Student: Which surface of the target does this minibinder cover?

Tutor: It lies along a long helix of large ribosomal subunit protein bL9, from the Patescibacteria group, and reaches a neighbouring strand and loop.

Student: The target sequence is: MKVVLVQNVSGLGKADEVKEVADGYARNFLFAKNLAVPATSKILSDLAARQAKKTKNAEQDLRDQQATAEKLDGREVFVKEKASESGALYAAVGPQKISEALKKMGFAVNKNKIILKPIKEAGEYKAKIKLGHGLEAEITIVVNLV

The starting binder is: SRRRWLREIIKAVLYAKLRIVKRFVKAGRREQALEYLEEALDFMENFLELTEEQKEEVRRIRREAESAGLEKYEEFLKELKRIIEAA

This is the structural model for those sequences.
């Protein structure tokens, strides 16, 4: 009979998988231990509908992340900082500062997704933005003196 | 009918999964393209009633995709669409 696993079953499959199994194995083990349910038309329809929603949400999120990558890639991000007489910045520019600058530009990017070495002098620097689905963008950080 | 409705939902989900694969192929993201291709193949095996010939085609595509470059993925997608249409 066909069954739907409600949790992972070692040697058989993962939760939500549809499996063909011997009737006795299903009745005396899988159902008795609440590891699976019969693959009725209703249960299969509900499972397919959940997968449809999950896939649609994943497709939409991918589209949104690709659009964000396109808008960010090659973008200049301006930061103003104070420097000493030697030209060293009093506070290094790091991911937190860049995240704040991006937020002011309308981009919600977590500092943990911003890859750069701390910036200690005015100038232009490259940084990498890690987006969802393995997408990336490269921005140019422009540090000007106040 | 309920069986026809379910088959239409399954096909719609599969086409959406293949569109996600195609987006990763166009973006040059091989690892993500393979991951989502494998999810599509798993879904086909779980929900479509495949002939033995079609099962062998799915197994072949799974093996080849692991080592294939992205240039071969468009052909894999074309073959999978034919299987979905025939179901």
């Amino acid at each position: 009979m066909k069954v739907v696993l409600v949790q992972n079953v070692s040697g058989l499959g993962k939760a939500d998988e549809v499996k063909e199994v011997a009737d006795g194995y299903a009745r005396n083990f899988l159902f008795a231990k609440n590891l699976a349910v019969p693959a009725t038309s209703k249960i299969l329809s509900d499972l397919a509908a959940r997968q449809a929603k999950k896939t649609k949400n994943a497709e939409q999120d991918l589209r949104d992340q690709q659009a964000t990558a396109e808008k960010l890639d090659g973008r200049e991000v301006f930061v103003k900082e104070k420097a000493s007489e030697s030209g060293a910045l009093y506070a290094a520019v790091g991911p937190q500062k860049i995240s704040e600058a991006l937020k002011k530009m309308g981009f919600a990017v977590n500092k943990n997704k911003i890859i750069l070495k701390p910036i200690k002098e005015a100038g232009e620097y490259k940084a990498k933005i890690k987006l969802g689905h393995g997408l990336e963008a490269e921005i140019t950080i422009v540090v000007n003196l106040v | 009918s309920r069986r026809r409705w379910l088959r239409e939902i399954i096909k719609a989900v599969l086409y959406a999964k293949l569109r996600i694969v195609k987006r990763f192929v166009k973006a040059g993201r091989r690892e993500q393209a393979l991951e989502y291709l494998e999810e599509a193949l798993d879904f086909m095996e779980n929900f479509l009633e495949l002939t033995e010939e079609q099962k062998e085609e799915v197994r072949r595509i799974r093996r080849e995709a692991e080592s294939a470059g992205l240039e071969k993925y468009e052909e894999f997608l074309k073959e999978l669409k034919r299987i979905i249409e025939a179901a």

I'll give mutations in the binder and contact partners in the target.

Tutor: All structures and outcomes here come from computation, not from an assay. Each trial modifies the parent, the best design so far, and only improvements are carried forward.

Student: Trial 1 is A16N, F43Y and E49D. Ala16 grazes Thr55 and Glu59, Phe43 rests on Gln51, and Glu49 pairs with Lys2. Stronger or weaker than the parent?

Tutor: Predicted to be far weaker. No reliable pose emerges, so contacts cannot explain why.

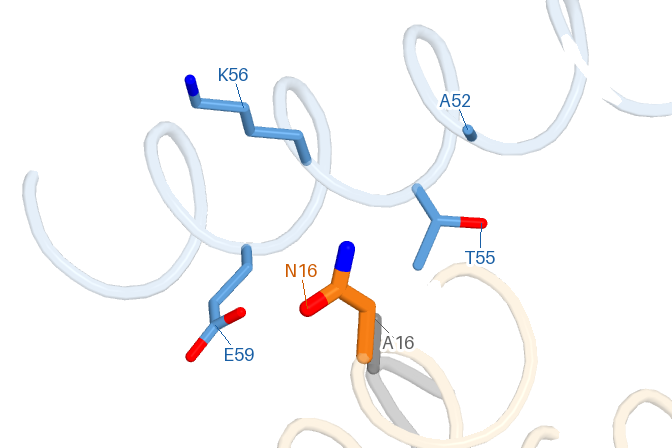
A16N, old side chain gray and new orange, with target Ala52, Thr55, Lys56 and Glu59 in blue. Only one of the repeated predictions is pictured each time, with dashes for its possible hydrogen bonds; only those that persist from model to model count as bonds in the text.

Student: Trial 2 is R2E, R19K and F43Y. Arg2 touches Ser41, Arg19 salt-bridges Glu59, and Phe43 meets Gln51. True or false: binding changes very little.

Tutor: False; predicted binding deteriorates. Binder Tyr43 hydrogen-bonds to Gln51, but the shorter Lys19 loses its salt bridge and sits near target Arg63, which may repel it.

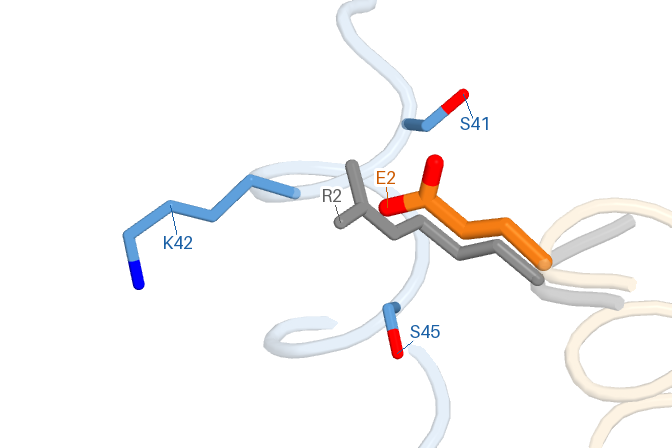
R2E with target Ser41, Lys42 and Ser45.

Student: Trial 3 is L6H, V13L and F47Y. Leu6 touches Leu44, Val13 meets Gln51 and Ala52, and Phe47 covers Val18 and Leu47. Does the target get a stronger partner?

Tutor: No, a far weaker one is predicted. The binder shifts, and the new side chains only skim other residues. Disturbed hydrophobic packing may be responsible.

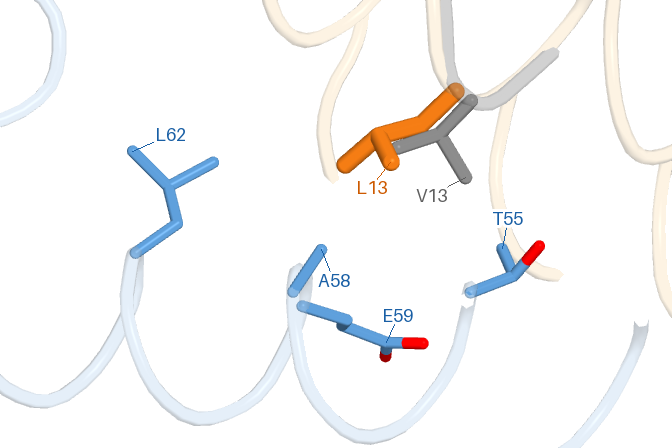
V13L, binders superposed, with target Thr55, Ala58, Glu59 and Leu62.

Student: Trial 4 is R23K, F24V and F47Y. Arg23 contacts Leu62 and Arg63 and hydrogen-bonds to Gln66, Phe24 spans Leu62 and His133, and Phe47 covers Val18 and Leu47. True or false: binding strengthens.

Tutor: False; modelled binding gets weaker. Binder Tyr47 hydrogen-bonds to the target's Asp16 backbone, but Lys23 keeps only Leu62 and Val24 hardly reaches His133. Those losses probably outweigh the gains.

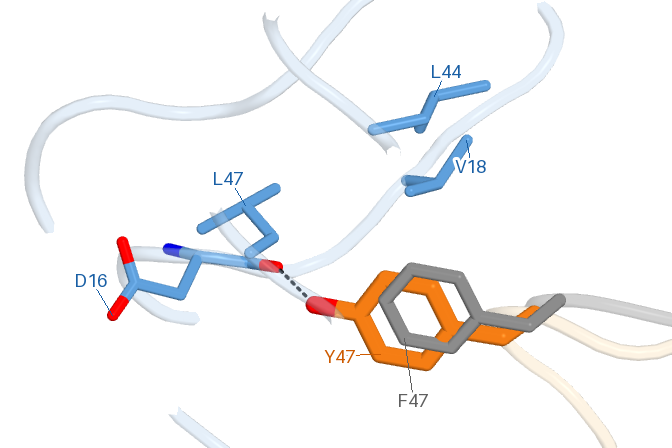
F47Y with target Asp16, Val18, Leu44 and Leu47.

Student: Trial 5 is I20M, R23K and Q32M. Ile20 sits against Ala58 and Glu59, Arg23 bonds to Gln66, and Gln32 brushes His133 and Gly134. Stronger or weaker?

Tutor: Far weaker in the prediction, with no dependable pose to show which mutation matters.

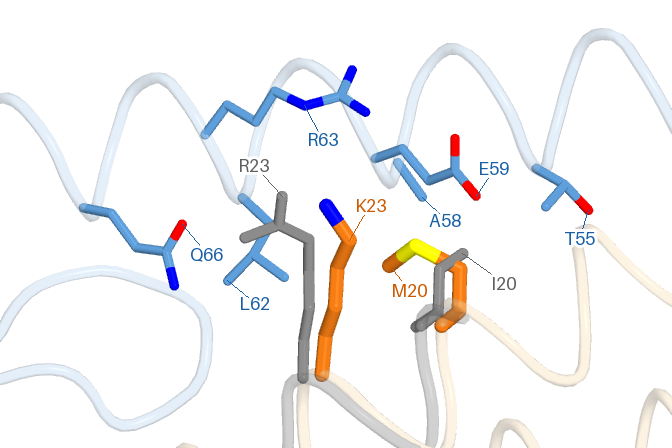
I20M and R23K with target Ala58, Glu59, Leu62 and Gln66.

Student: Trial 6 is L6F, I20K and F47V. Leu6 meets Leu44, Ile20 meets Ala58 and Glu59, and Phe47 meets Val18 and Leu47. True or false: little changes.

Tutor: False; computed binding deteriorates sharply, and placement is uncertain. Putting a charge into a packed position while shrinking an aromatic contact could be costly.

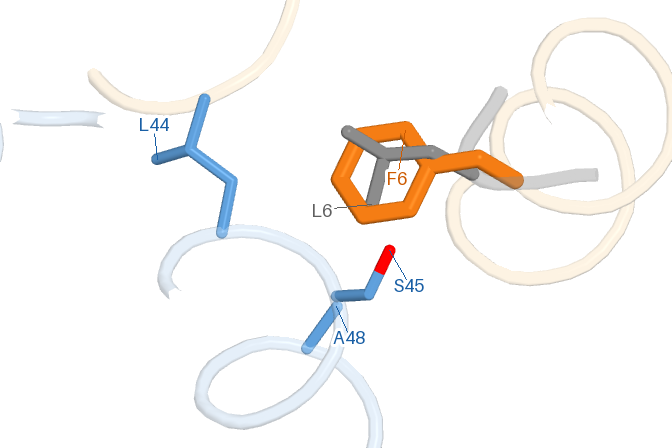
L6F, overlaid on the parent's pose, with target Leu44, Ser45 and Ala48.

Student: Trial 7 is R2I, I9L and R19K, whose original residues contact Ser41, Ala48 and Glu59, respectively. Is this a stronger partner?

Tutor: No, a weaker one is expected. The binder docks differently, with its Leu9 on target His133 and its Lys19 lacking a steady partner. As in trial 2, losing binder Arg19 may contribute.

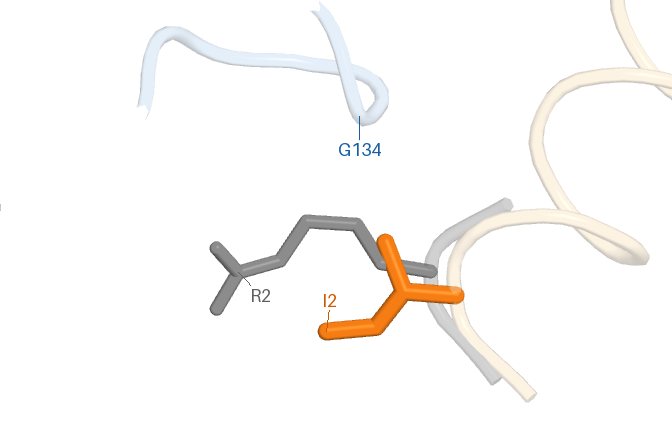
R2I, binders superposed, with target Gly134.

Student: Trial 8 is R2E, R3E and K17Q. Arg2 touches Ser41, Arg3 has no steady contact, and Lys17 hydrogen-bonds to Thr55. True or false: binding strengthens.

Tutor: True, predicted binding improves, and this becomes the parent. The new residues make little contact, but binder Glu39 now hydrogen-bonds to Gln51 and salt-bridges Lys54. Less positive charge may suit this lysine-rich target helix.

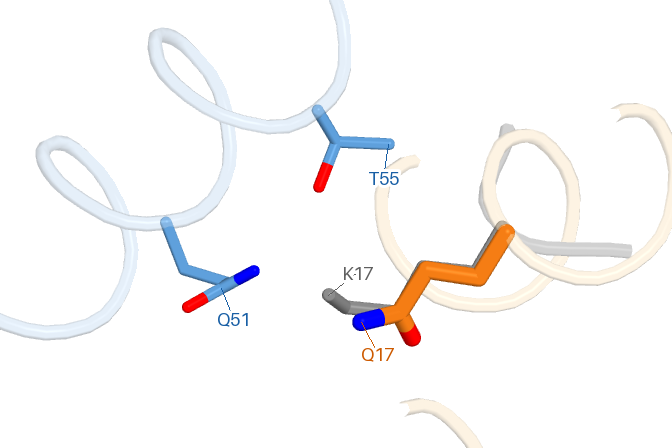
K17Q with target Gln51 and Thr55.

Student: Trial 9 is F24Y, R29F, E39D and F43D. Phe24 spans Leu62 and His133, Arg29 bonds to the Gly134 backbone, Glu39 holds Gln51 and Lys54, and Phe43 meets Gln51. Stronger or weaker?

Tutor: Much weaker, as modelled, with no trustworthy pose. Phenylalanine cannot supply arginine's hydrogen bond and aspartate has less reach than glutamate, so several contacts may fail together.

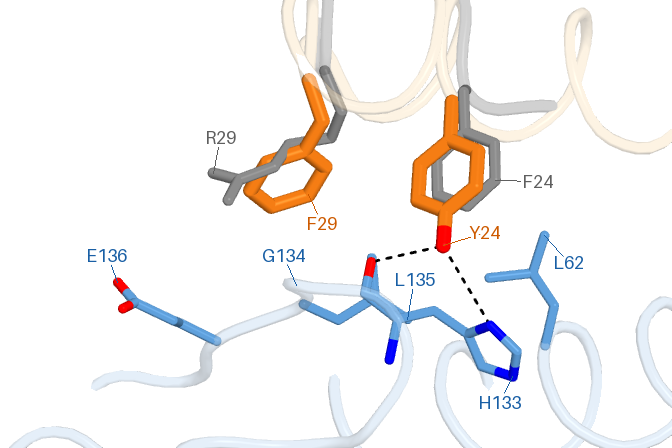
R29F and F24Y with target Leu62, His133, Gly134 and Leu135.

Student: Trial 10 is I9L, V13I, Q32H and Y36W. Ile9 touches Ala48, Val13 meets Gln51 and Ala52, and Gln32 and Tyr36 graze His133. True or false: binding barely changes.

Tutor: False; computed binding improves, giving a new parent. Binder Leu9 and Ile13 share Ala48, Ile13 also covers Ala52, His32 leans on His133, and Trp36 reaches Ala58. The target's small alanines plausibly leave room for larger hydrophobic groups, though no mutation is isolated.

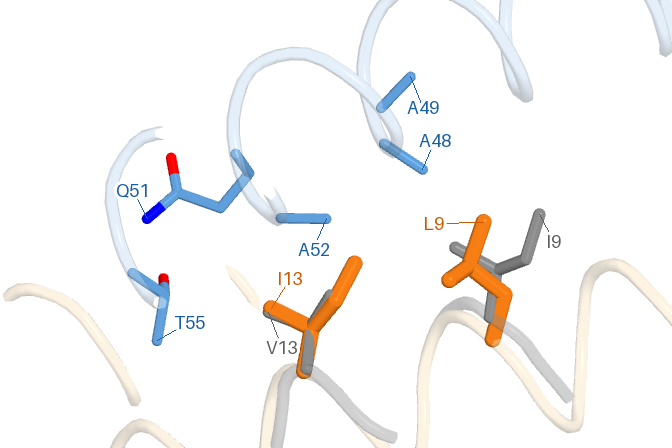
V13I and I9L with target Ala48, Gln51 and Ala52.

Student: Trial 11 is E2R, R29S and N46D. Glu2 brushes Ser41, while Arg29 and Asn46 hydrogen-bond to the backbones of Gly134 and Val18, respectively. A stronger partner?

Tutor: No, a weaker one, by prediction. Binder Ser29 only grazes His133, and Asp46 touches Val18 without the bond. Serine is probably too short, and aspartate lacks asparagine's hydrogen-bond donor.

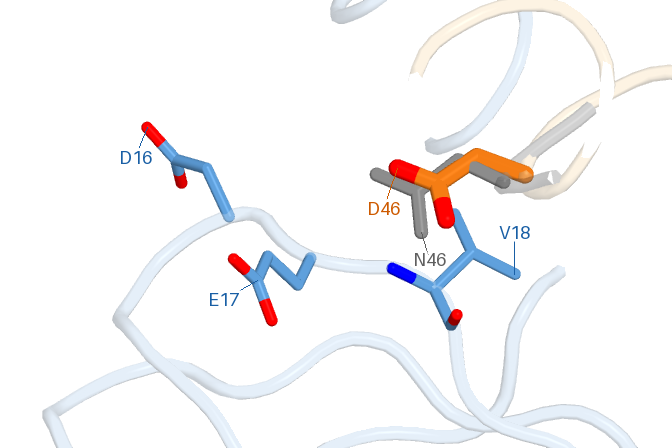
N46D with target Asp16, Glu17 and Val18.

Student: Trial 12 is F24L, F43V and K78E. Phe24 spans Leu62 and His133, Phe43 meets Gln51, and Lys78 has no regular partner. True or false: binding strengthens.

Tutor: False; predicted binding is essentially unchanged, so the parent stays. Binder Leu24 keeps Leu62 and Val43 keeps Gln51, suggesting that neither position requires a ring.

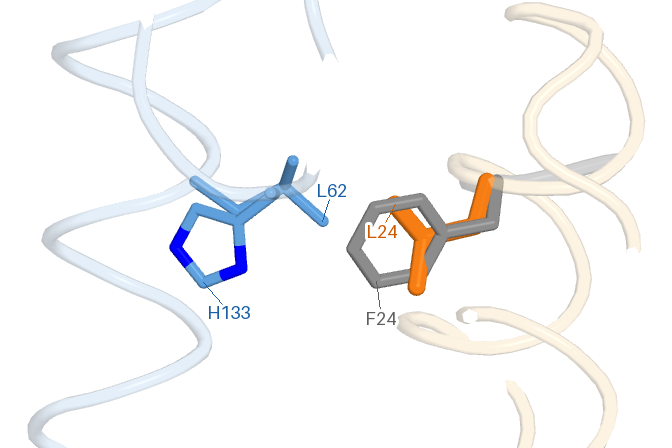
F24L with target Leu62 and His133.

Student: Trial 13 is A16I, I20M, A27R and H32L. Ala16 skims Thr55 and Glu59, Ile20 meets Ala58 and Glu59, Ala27 brushes Leu135, and His32 rests on His133. Stronger or weaker?

Tutor: Predicted to be far weaker. Binder Ile16 and Arg27 add contacts, but Met20 trades Ala58 for Leu62, Leu32 loosens from His133, and binder Arg23 loses its bond to Gln66. Extra bulk may disrupt the existing fit.

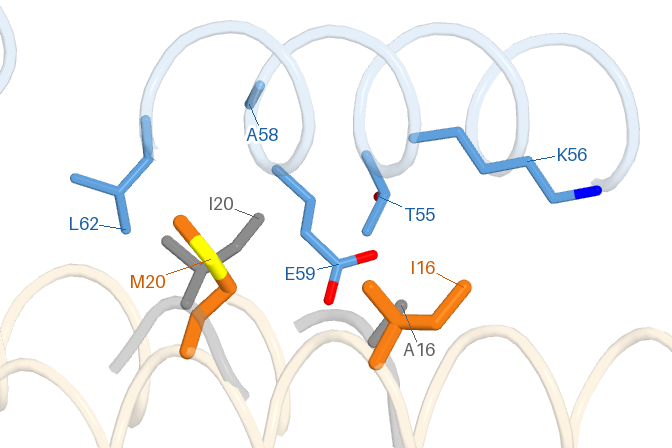
I20M and A16I with target Thr55, Ala58, Glu59 and Leu62.

Student: Trial 14 is R19S, F43E and N46D. Arg19 pairs with Glu59, Phe43 meets Gln51, and Asn46 contacts Glu17 and Val18. True or false: the effect is small.

Tutor: False; modelled binding deteriorates greatly, without a credible pose. Serine cannot form the salt bridge, and target Glu17 might repel binder Asp46.

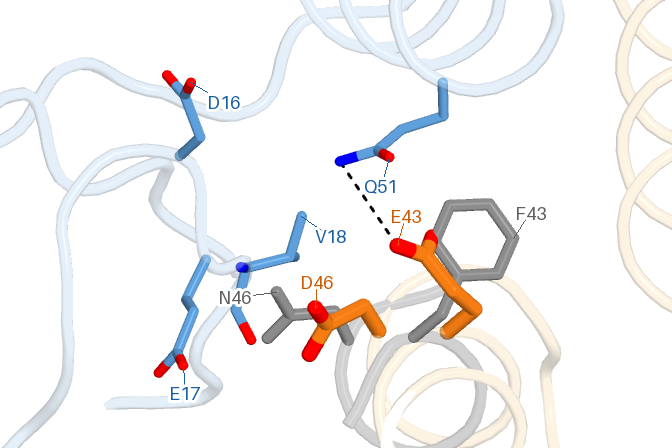
N46D and F43E with target Asp16, Glu17, Val18 and Gln51.

Student: Trial 15 is R23W, F24L and K72E. Arg23 contacts Leu62 and Gln66 near Arg63, Phe24 spans Leu62 and His133, and Lys72 lacks steady contact. Is the partner stronger?

Tutor: No, an equivalent one is predicted. Binder Trp23 lies across Leu62, Arg63 and Gln66, while Leu24 touches His133. Broad packing and less charge repulsion may offset the lost hydrogen bond.

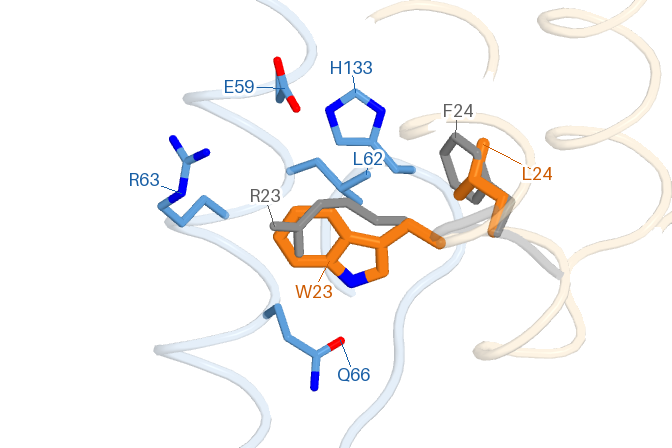
R23W and F24L with target Leu62, Arg63, Gln66 and His133.

Student: Trial 16 is I10V, D42T and F43V. Of the old residues, only Phe43 has a steady partner, Gln51. True or false: binding strengthens.

Tutor: True, computed binding improves, and this is the new parent. Binder Val43 keeps Gln51, Thr42 grazes Glu17, Gln17 hydrogen-bonds to Thr55, and Trp36 gains Lys54, though Leu6 leaves Leu44. Removing a negative charge near target Glu17 may help, but the three mutations share the credit.

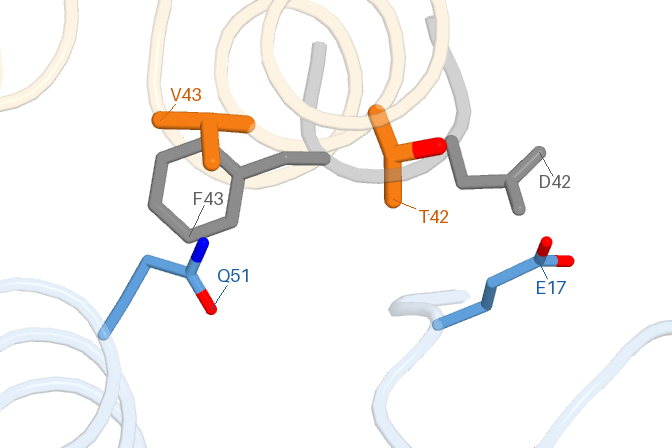
F43V and D42T with target Glu17 and Gln51.

Student: Trial 17 is L6F, L9F, R23L and F47A. Leu6 skims Ser45 and Ala48, Leu9 meets Ala48, Arg23 bonds to Gln66, and Phe47 covers Leu44, Leu47 and Ala48. Stronger or weaker?

Tutor: Expected to be far weaker. Both new rings reach Ala48 and binder Leu23 still packs, but Ala47 has no lasting contact. Uncovering that hydrophobic patch is a likely cost.

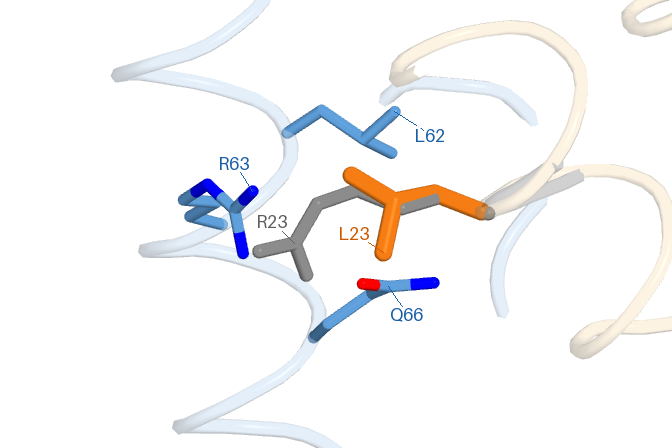
R23L with target Leu62, Arg63 and Gln66.

Student: Trial 18 is E38R, L77I and I84V, all at positions without steady target contact. True or false: binding changes very little.

Tutor: True, in the prediction. The replacements also stay off the interface, which probably explains it.

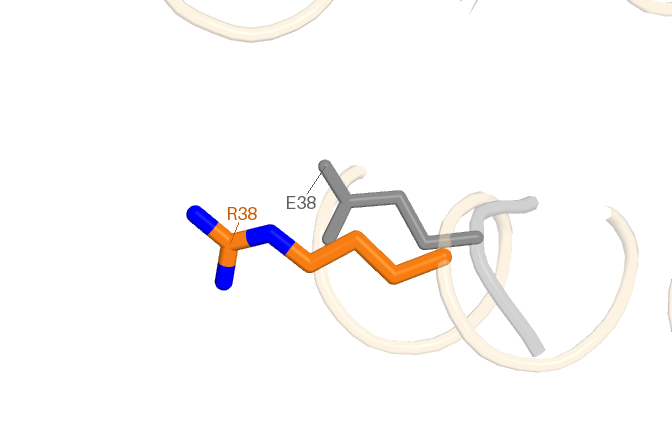
E38R, with no target residue close enough to draw.

Student: Trial 19 is I20L, R23K, F24N and N46L. Ile20 meets Ala58 and Glu59, Arg23 bonds to Gln66, Phe24 spans Leu62 and His133, and Asn46 bonds to the Asp16 and Val18 backbones. A stronger partner?

Tutor: No, a far weaker one is predicted, with no reliable placement. Leucine cannot make those backbone bonds, and asparagine probably replaces a hydrophobic contact poorly.

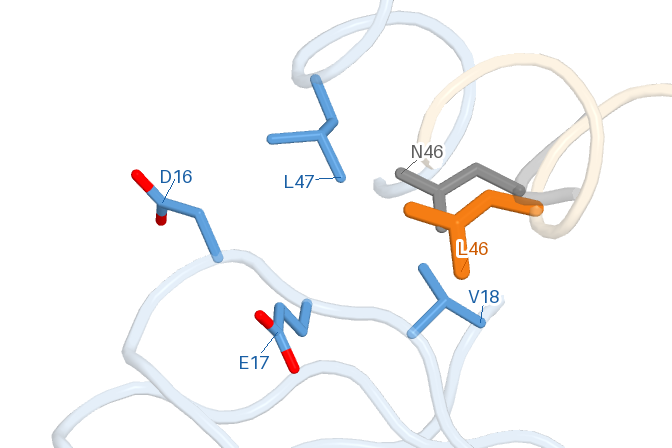
N46L with target Asp16, Glu17, Val18 and Leu47.

Student: Which design is best overall?

Tutor: That of trial 16, predicted to bind far better than the start. It carries R2E, R3E, I9L, I10V, V13I, K17Q, Q32H, Y36W, D42T and F43V.

Its sequence is: SEERWLRELVKAILYAQLRIVKRFVKAGRREHALEWLEEALTVMENFLELTEEQKEEVRRIRREAESAGLEKYEEFLKELKRIIEAA

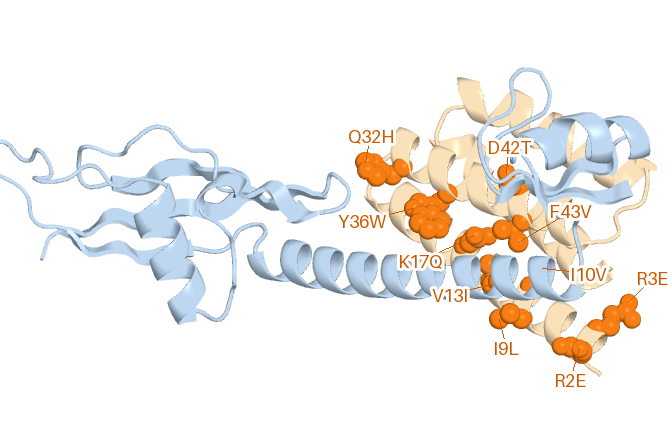
The final complex, target pale blue and binder pale orange, with side chains that differ from the start as orange spheres.

Student: What does this target want from a binder?

Tutor: The predictions favor hydrophobic cover along its helix: binder Leu9 and Ile13 over Ala48, Ile20 and Trp36 over Ala58, and Phe47 on Leu44 and Leu47. Binder position 24 accepts phenylalanine or leucine, and position 43 phenylalanine or valine.

Around these, they favor polar groups with suitable reach: binder Gln17 to Thr55, Arg19 to Glu59, Glu39 to Gln51 and Lys54, and Arg29 and Asn46 to the target's backbone. Binder His32 rests on His133, and position 23 takes arginine or tryptophan.

Because mutations come in groups, the warnings are inferences. The predictions disfavor replacing binder Ile20, Phe47 or Asn46, swapping Arg19 or Arg23 for lysine, and putting an acid at position 43.